Biochemist: A phenylalanine sits amid the helical residues of this site on NatA, an N-terminal acetyltransferase.

The target sequence: MNIRNAKPSDLLNLRDCNLDCLPENYLMKYYFYHGLSWPQLSYVAETDDGEIVGYVLAKMEEDPEDVPYGHVTSLAVKRPYRRLGIAQSLMNLASRAMVENFHARYVSLHVRKSNRAALTLYEKTLQFAVSDIEPKYYADGEDAYAMKRDLKSIWDKYGPPGVPFKETRIKAES

The starting 66-residue minibinder: QSHLTFEEIIEYYEEAYAVFQYLIDIYKGKIAAAGGKDKILKKTLKMLQKGQKKVMRKYKEAIANN

Predicted structure:
């Protein structure tokens, strides 16, 4: 299993890693917007045979109110390859890239309220906390949890020298 | 390794240009096969051409900033 930066040619095949069959126009707007704007922030997991079995697609938010921060737009791993730590590895690489290249202080994402496995992964393994509930966020009308992760631990290792970490306290939702 | 070097960024945009050109050529063929009247295919071709122009802009910006 190899985890590396996504190449433009990989972006043509990302739908095969997920059950979502995106129309071609959606593919162009979605994947190339991220890849062309932030080539450093997308990663793929591939087998020794070159099969893409997982990916992360991430961006920086363009008009932050306070500090730079990133957003994970899509994270997917093919079902036979789940629970092998691939999603964690993809997320950690994207988060590190956000700190090193763009000085992000936190990363955000959305997850379906019904997705208990993903909620457990983000909260228990990846140190995300729920920051808000966004009603009818998904096209089918399902609400999302908006989640954030503080990147201080990554910043301490990989942050730019002499730049203070302006901590944005991520409130715990109980 | 979570950052790209200058050469890796340049190679990224060179590959992106080639990927867009490949898709542009395919869609020109699809439009011709449909008799030139398929509005969805034409809209997709325009989007691909805009994307390739963005690639060229990003490539030039990366060179200028090195």
């Amino acid at each position: 299993m190899n985890i590396r930066n996504a190449k433009p040619s990989d972006l043509l095949n990302l739908r095969d890693c997920n059950l979502d069959c995106l129309p071609e126009n959606y593919l162009m707007k979605y994947y190339f917007y991220h890849g062309l704007s932030w080539p450093q922030l997308s990663y793929v997991a591939e087998t020794d045979d070159g099969e893409i079995v997982g990916y992360v697609l991430a961006k920086m938010e363009e008009d932050p109110e306070d500090v730079p921060y990133g957003h994970v737009t899509s994270l997917a791993v093919k079902r036979p390859y789940r629970r092998l730590g691939i999603a964690q590895s993809l997320m950690n690489l994207a988060s590190r890239a956000m700190v090193e290249n763009f000085h992000a202080r936190y990363v955000s994402l959305h997850v379906r309220k019904s997705n208990r496995a993903a909620l457990t992964l983000y909260e228990k393994t990846l140190q995300f906390a729920v920051s808000d509930i966004e009603p009818k966020y998904y096209a089918d009308g399902e609400d999302a949890y908006a989640m954030k992760r503080d990147l201080k631990s990554i910043w301490d290792k990989y942050g730019p020298p002499g730049v203070p970490f302006k901590e944005t306290r991520i409130k715990a939702e109980s | 390794q979570s950052h790209l070097t200058f050469e890796e960024i340049i190679e990224y945009y060179e590959e992106a240009y080639a990927v867009f050109q490949y898709l542009i050529d395919i869609y020109k063929g699809k439009i011709a096969a449909a008799g030139g009247k398929d509005k969805i295919l034409k809209k997709t071709l325009k989007m691909l051409q805009k994307g390739q122009k963005k690639v060229m802009r990003k490539y030039k910006e990366a060179i200028a900033n090195n």

Structural biologist: Both the structures and the binding outcomes we discuss are computed, not measured.

Biochemist: In the binder's first helix, E15 and Y27 hydrogen-bond to target S9 and E24, respectively, while K30 has no steady partner. Do E15->R, Y27->K and K30->V strengthen the hold?

Structural biologist: No, predicted binding gets far weaker, so we keep the parent sequence. No reliable pose emerges, so losing those hydrogen bonds is only a possible cause.

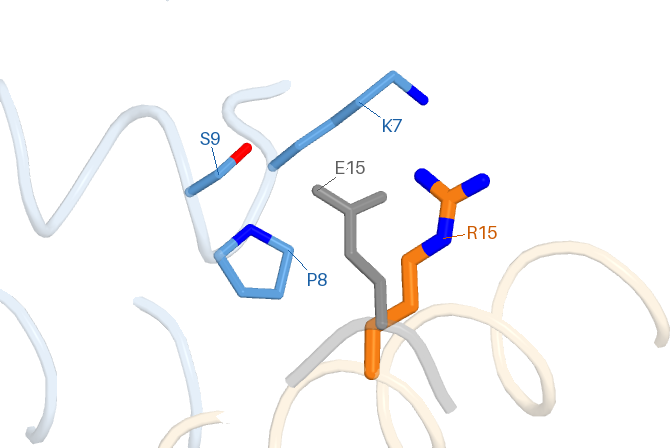
E15->R near target K7, P8 and S9, with the old side chain gray, the new orange and the target's residues blue. These views use one predicted model apiece and draw its polar contacts as dashes; the text goes by what most predictions agree on, which may be fewer bonds.

Biochemist: Binder Q1, in the N-terminal loop, grazes target Y43. Could Q1->S boost affinity?

Structural biologist: Yes, predicted binding improves, and this becomes the parent sequence. S1 only brushes target R96 and E100, but binder S2 trades hydrogen bonds with target Y43 and R96 for new ones with E100 and N101, and binder H3 settles against N101. The benefit seems indirect.

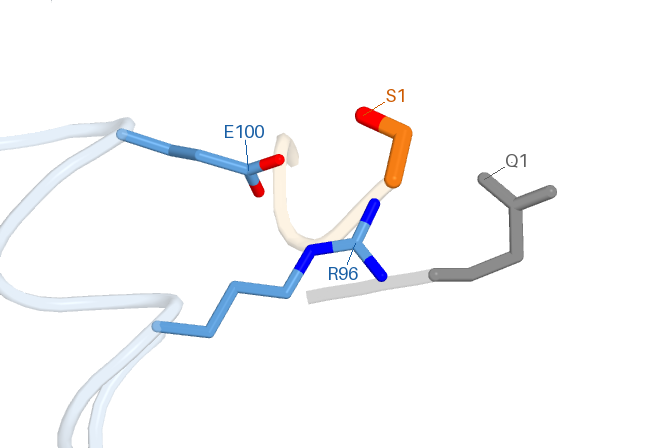
Q1->S beside target R96 and E100.

Biochemist: Binder I9 and I26 lack steady contacts, and G51, in the second helix, skims target L36. I'm curious whether I9->H, I26->E and G51->Y leave the target bound more firmly.

Structural biologist: Yes, more firmly in the model, and all three carry forward. Y51 lies against target F32, Y33 and L36, E26 forms a salt bridge with target R15 despite nearby E24, and H9 grazes target P39 and Q40. Aromatic packing and charge pairing may both help.

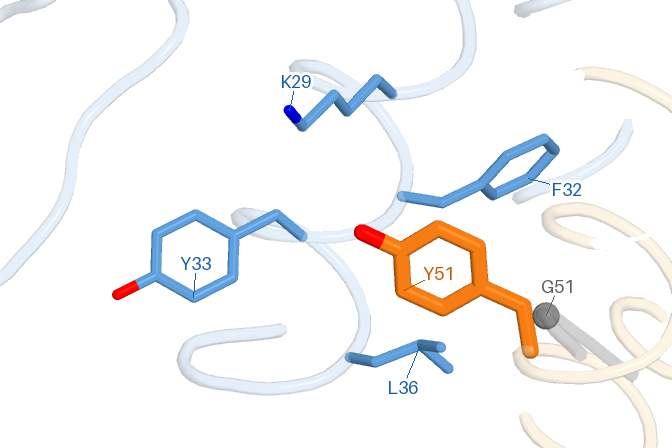
G51->Y with target K29, F32, Y33 and L36.

Biochemist: Binder S1 brushes target R96 and E100. On our second helix, T44 grazes target N25 and M28, and M47 rests on target M28 and K29. Do S1->Q, T44->I and M47->E tighten the grip?

Structural biologist: No, predicted binding weakens sharply. I44 meets target N25 and E47 pairs with target K29, but binder F20 loses target L36 and binder L23 loses target F32. A salt bridge may poorly replace hydrophobic packing here.

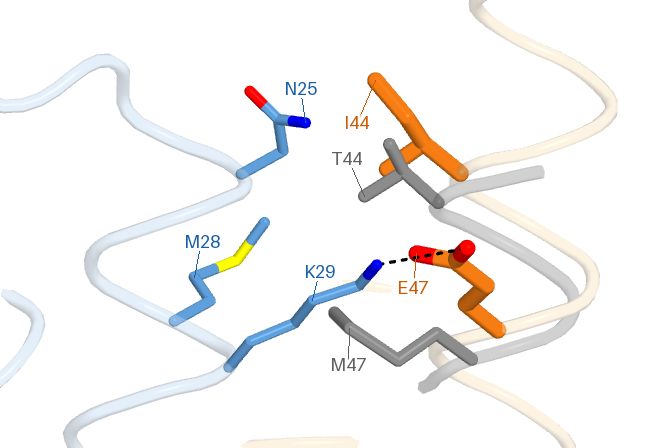
M47->E and T44->I near target N25, M28 and K29.

Biochemist: Binder Y22 touches target L12, and Y51 covers target F32, Y33 and L36. Could Y22->D and Y51->A, with S1->N at the tip, boost binding?

Structural biologist: No, a large drop is expected. Neither D22 nor A51 keeps a steady contact, so removing both rings probably uncovers hydrophobic surface.

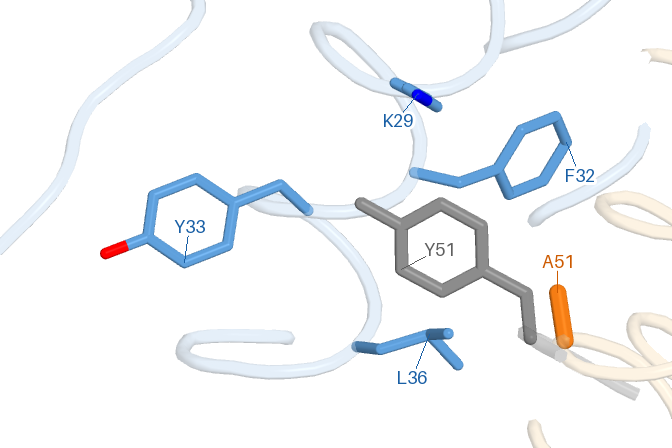
Y51->A facing target K29, F32, Y33 and L36.

Biochemist: Binder S2 sits against target A97 and hydrogen-bonds to E100 and N101. Is the target held more firmly with S2->T?

Structural biologist: No, about as firmly by prediction, so serine stays. Threonine adds packing on target R96 and a backbone hydrogen bond to N101, without evident benefit.

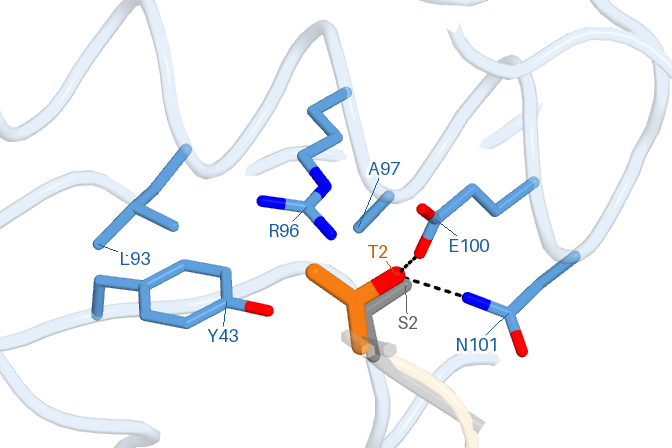
S2->T among target R96, A97, E100 and N101.

Biochemist: Binder F20 contacts target F32 and L36, while K54 and K58 skim target S37 and L36, respectively. Does combining S2->T with F20->L, K54->M and K58->M strengthen the hold?

Structural biologist: Yes, modelled binding strengthens, making this mutant the parent sequence. L20 keeps target F32, M58 leans on target L36, which M54 grazes, and binder V19 gains target L12. Methionine plausibly suits that leucine better than charged lysine does, but no single substitution can take the credit.

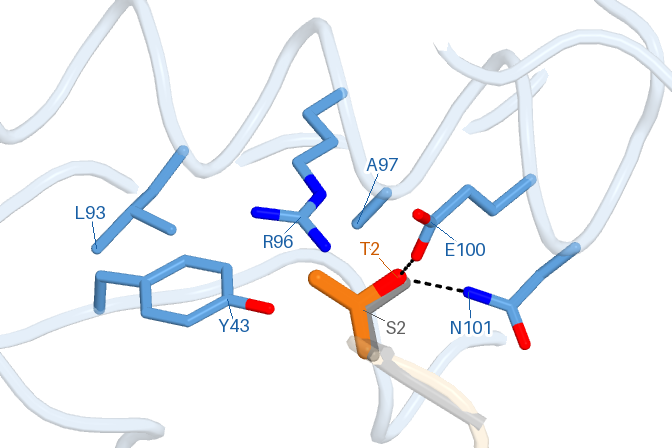
S2->T in the combined mutant, with target R96, A97, E100 and N101.

Biochemist: Binder T2 hydrogen-bonds to target E100 and N101, Y12 lies across target P8, G35 and P39, and L23 across target L12, M28 and F32. Could T2->Y, Y12->I and L23->D raise affinity?

Structural biologist: No, predicted affinity falls steeply, and the pose changes. Y2 and D23 have no steady partners, and I12 only skims target F32 and L36. Aspartate probably fits that hydrophobic patch badly, though all three substitutions could contribute.

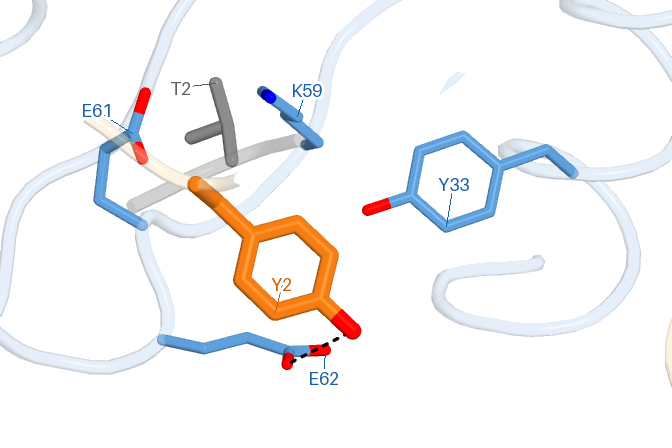
T2->Y, with the old binder laid onto the new pose, near target Y33, K59, E61 and E62.

Biochemist: Binder Y12 also hydrogen-bonds to the backbone of target G35. Our H3 bonds to target N101, L48 touches target M28, and S1 remains peripheral. Would S1->W, H3->D, Y12->T and L48->I bind more firmly?

Structural biologist: No, far less firmly in the model. W1 gains packing on target R96, E100 and N101, and I48 keeps its partner. But T12 retains only target P8, D3 loses the hydrogen bond, and binder T2 loosens, which likely outweighs the gain.

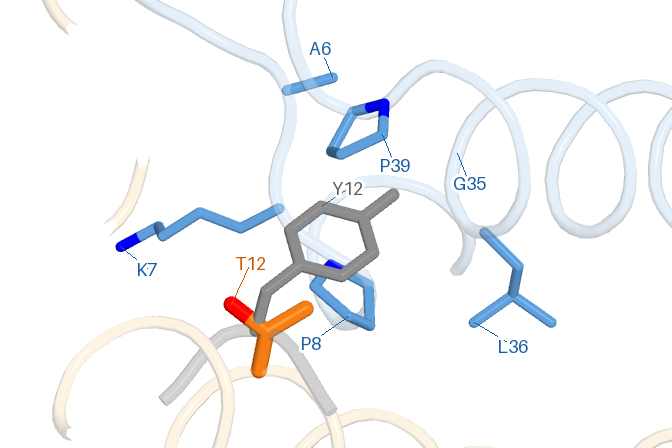
Y12->T beside target P8, G35, L36 and P39.

Biochemist: Binder S1, T2 and H3 lie along the target helix bearing E100 and N101, and our E26 pairs with target R15. Do S1->D, T2->Y, H3->Q and E26->D strengthen binding?

Structural biologist: No, it is predicted to get much weaker. Y2 packs broadly, reaching target Y43 and L93, and D26 keeps the salt bridge. However, D1 has no steady partner and the loop's side-chain hydrogen bonds disappear, suggesting bulk cannot replace them.

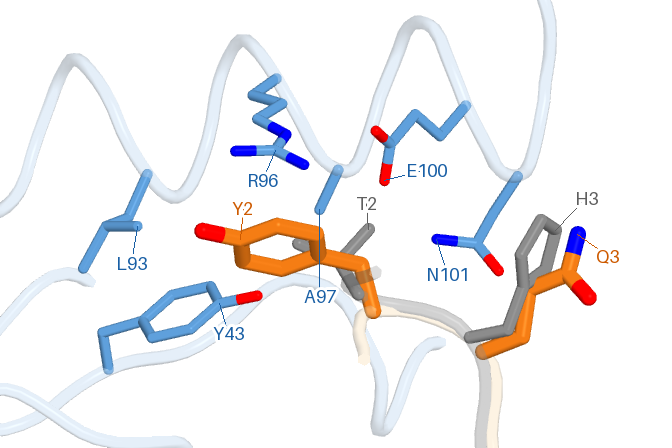
T2->Y and H3->Q with target Y43, L93, R96, A97, E100 and N101.

Biochemist: With binder E26 still on target R15, L48 on target M28 and S1 hardly engaged, could S1->V, E26->R and L48->Y boost affinity?

Structural biologist: No, computed binding drops greatly. R26 finds target D20 and Y48 keeps target M28, but binder K30 loses its salt bridge to target E24, and binder L23 and Y27 lose some packing. The charge reversal may unsettle this end of the helix.

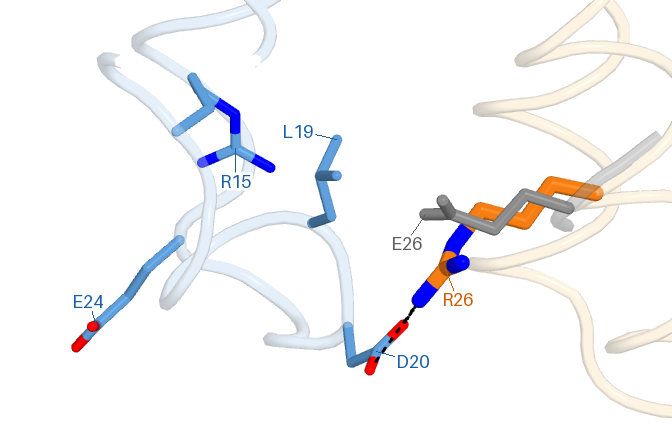
E26->R near target R15, L19, D20 and E24.

Biochemist: Binder L20 rests on target F32. I wonder whether L20->Y alone gives a firmer hold.

Structural biologist: No, the predicted hold is less firm. Y20 adds target L36, but binder V19 loses target L12, and binder L48 shifts from target M28 to F32. The larger ring may disturb neighbouring packing.

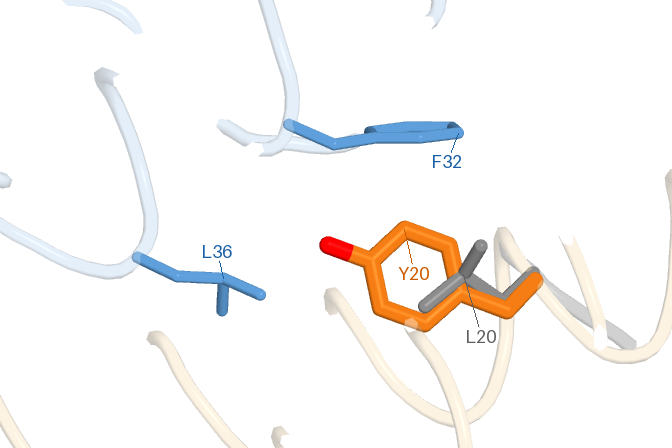
L20->Y against target F32 and L36.

Biochemist: Binder Y51 covers target K29, F32, Y33 and L36, hydrogen-bonding to the K29 backbone. Does Y51->G strengthen the grip?

Structural biologist: No, predicted binding gets far weaker. Glycine merely grazes target Y33, and binder Y27 slips off target M28. This lone reversal isolates the tyrosine's value, which probably comes from burying that patch while donating a hydrogen bond.

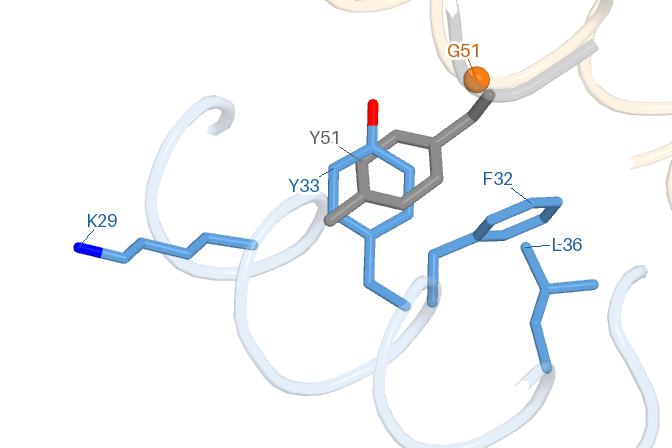
Y51->G with target K29, F32, Y33 and L36.

Biochemist: Binder T2, E15, E26 and Y27 have polar links to target E100 and N101, S9, R15 and E24, respectively. Could T2->L, E15->H, E26->D and Y27->R improve affinity?

Structural biologist: No, a large loss is predicted. Without a trustworthy pose, contacts cannot tell us why.

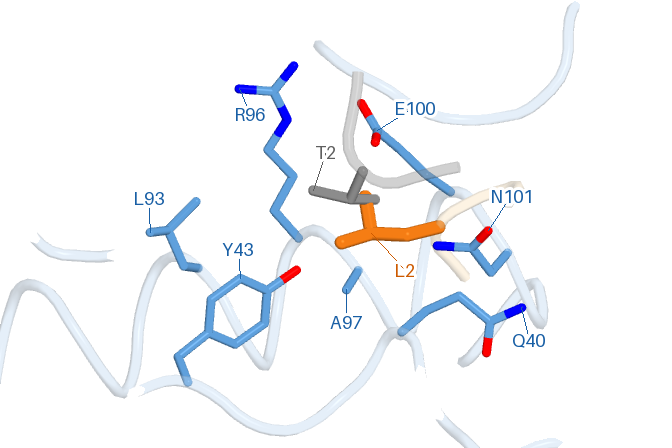
T2->L, with the mutant laid onto the parent's pose, near target R96, A97, E100 and N101.

Biochemist: Binder L23 and Y51 both touch target F32, and Y27 contacts target E24 and M28. Do L23->Y, Y27->I and Y51->V leave the target more firmly bound?

Structural biologist: No, much less firmly by prediction. Y23 meets target L11, L12 and M28 but leaves F32, I27 has no steady contact, and V51 keeps only target F32. The shorter branched side chains probably lack tyrosine's reach.

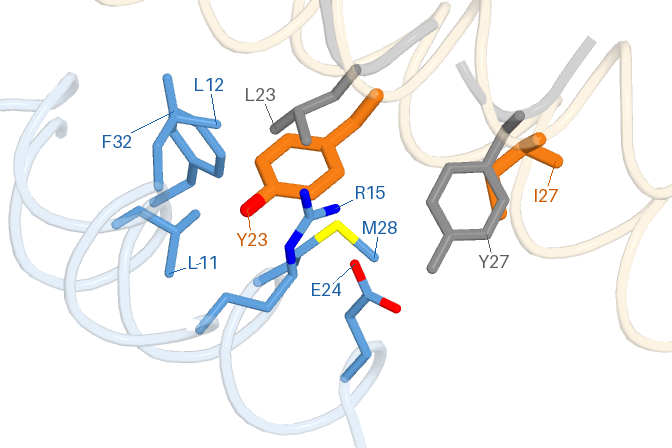
L23->Y and Y27->I among target L11, L12, E24, M28 and F32.

Biochemist: Binder E15 hydrogen-bonds to target S9, V55 touches target L36, and S1 brushes target R96 and E100. Do S1->Q, E15->D and V55->A strengthen binding?

Structural biologist: No, predicted binding stays roughly where it is, so the parent sequence stands. D15 and A55 preserve those contacts, and Q1 makes no steady one. Binder M58 loses target L36, perhaps offset by binder Y13 bonding to that residue's backbone.

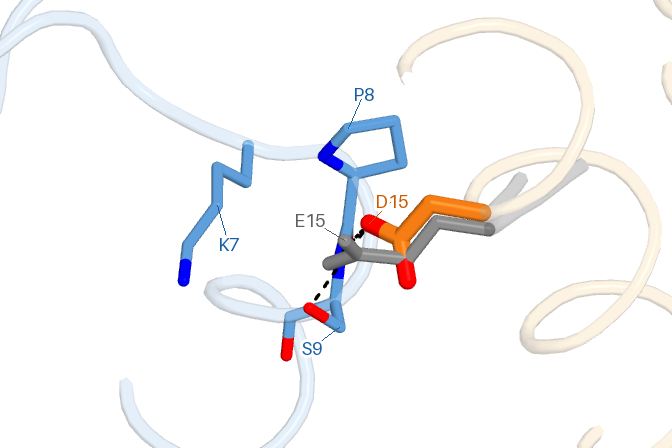
E15->D beside target K7, P8 and S9.

Biochemist: Which design comes out best?

Structural biologist: The one carrying Q1->S, S2->T, I9->H, F20->L, I26->E, G51->Y, K54->M and K58->M. It has a confidently modelled interface and is predicted to bind far better than the start.

Its sequence: STHLTFEEHIEYYEEAYAVLQYLIDEYKGKIAAAGGKDKILKKTLKMLQKYQKMVMRMYKEAIANN

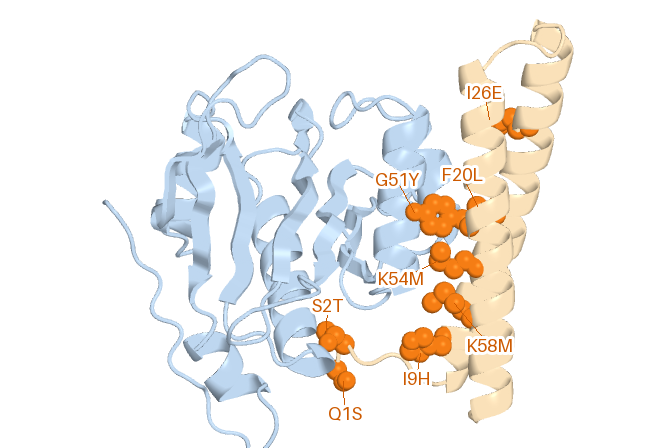
The whole final complex, with the target pale blue, the binder pale orange and side chains that differ from the start as orange spheres.

Biochemist: So what does this target want from a binder?

Structural biologist: The predictions most clearly favor tyrosine at binder position 51, over target K29, F32, Y33 and L36. Around it they favor nonpolar binder side chains: V19, L20 and L23 across target L12, M28 and F32, and M47 beside target M28.

At the edges, they favor serine or threonine at binder position 2, with H3, for target E100 and N101; Y12 for the backbone of target G35; either acid at 15 for target S9; E26 for target R15; and Y27 for target E24. Most of these preferences are tentative, since they come from combined substitutions.

They argue against shrinking binder Y51 or putting tyrosine at 20 and, less certainly, against bulk at 2, smaller residues at 12, acids at 22, 23 or 47, and positive charges at 15, 26 or 27.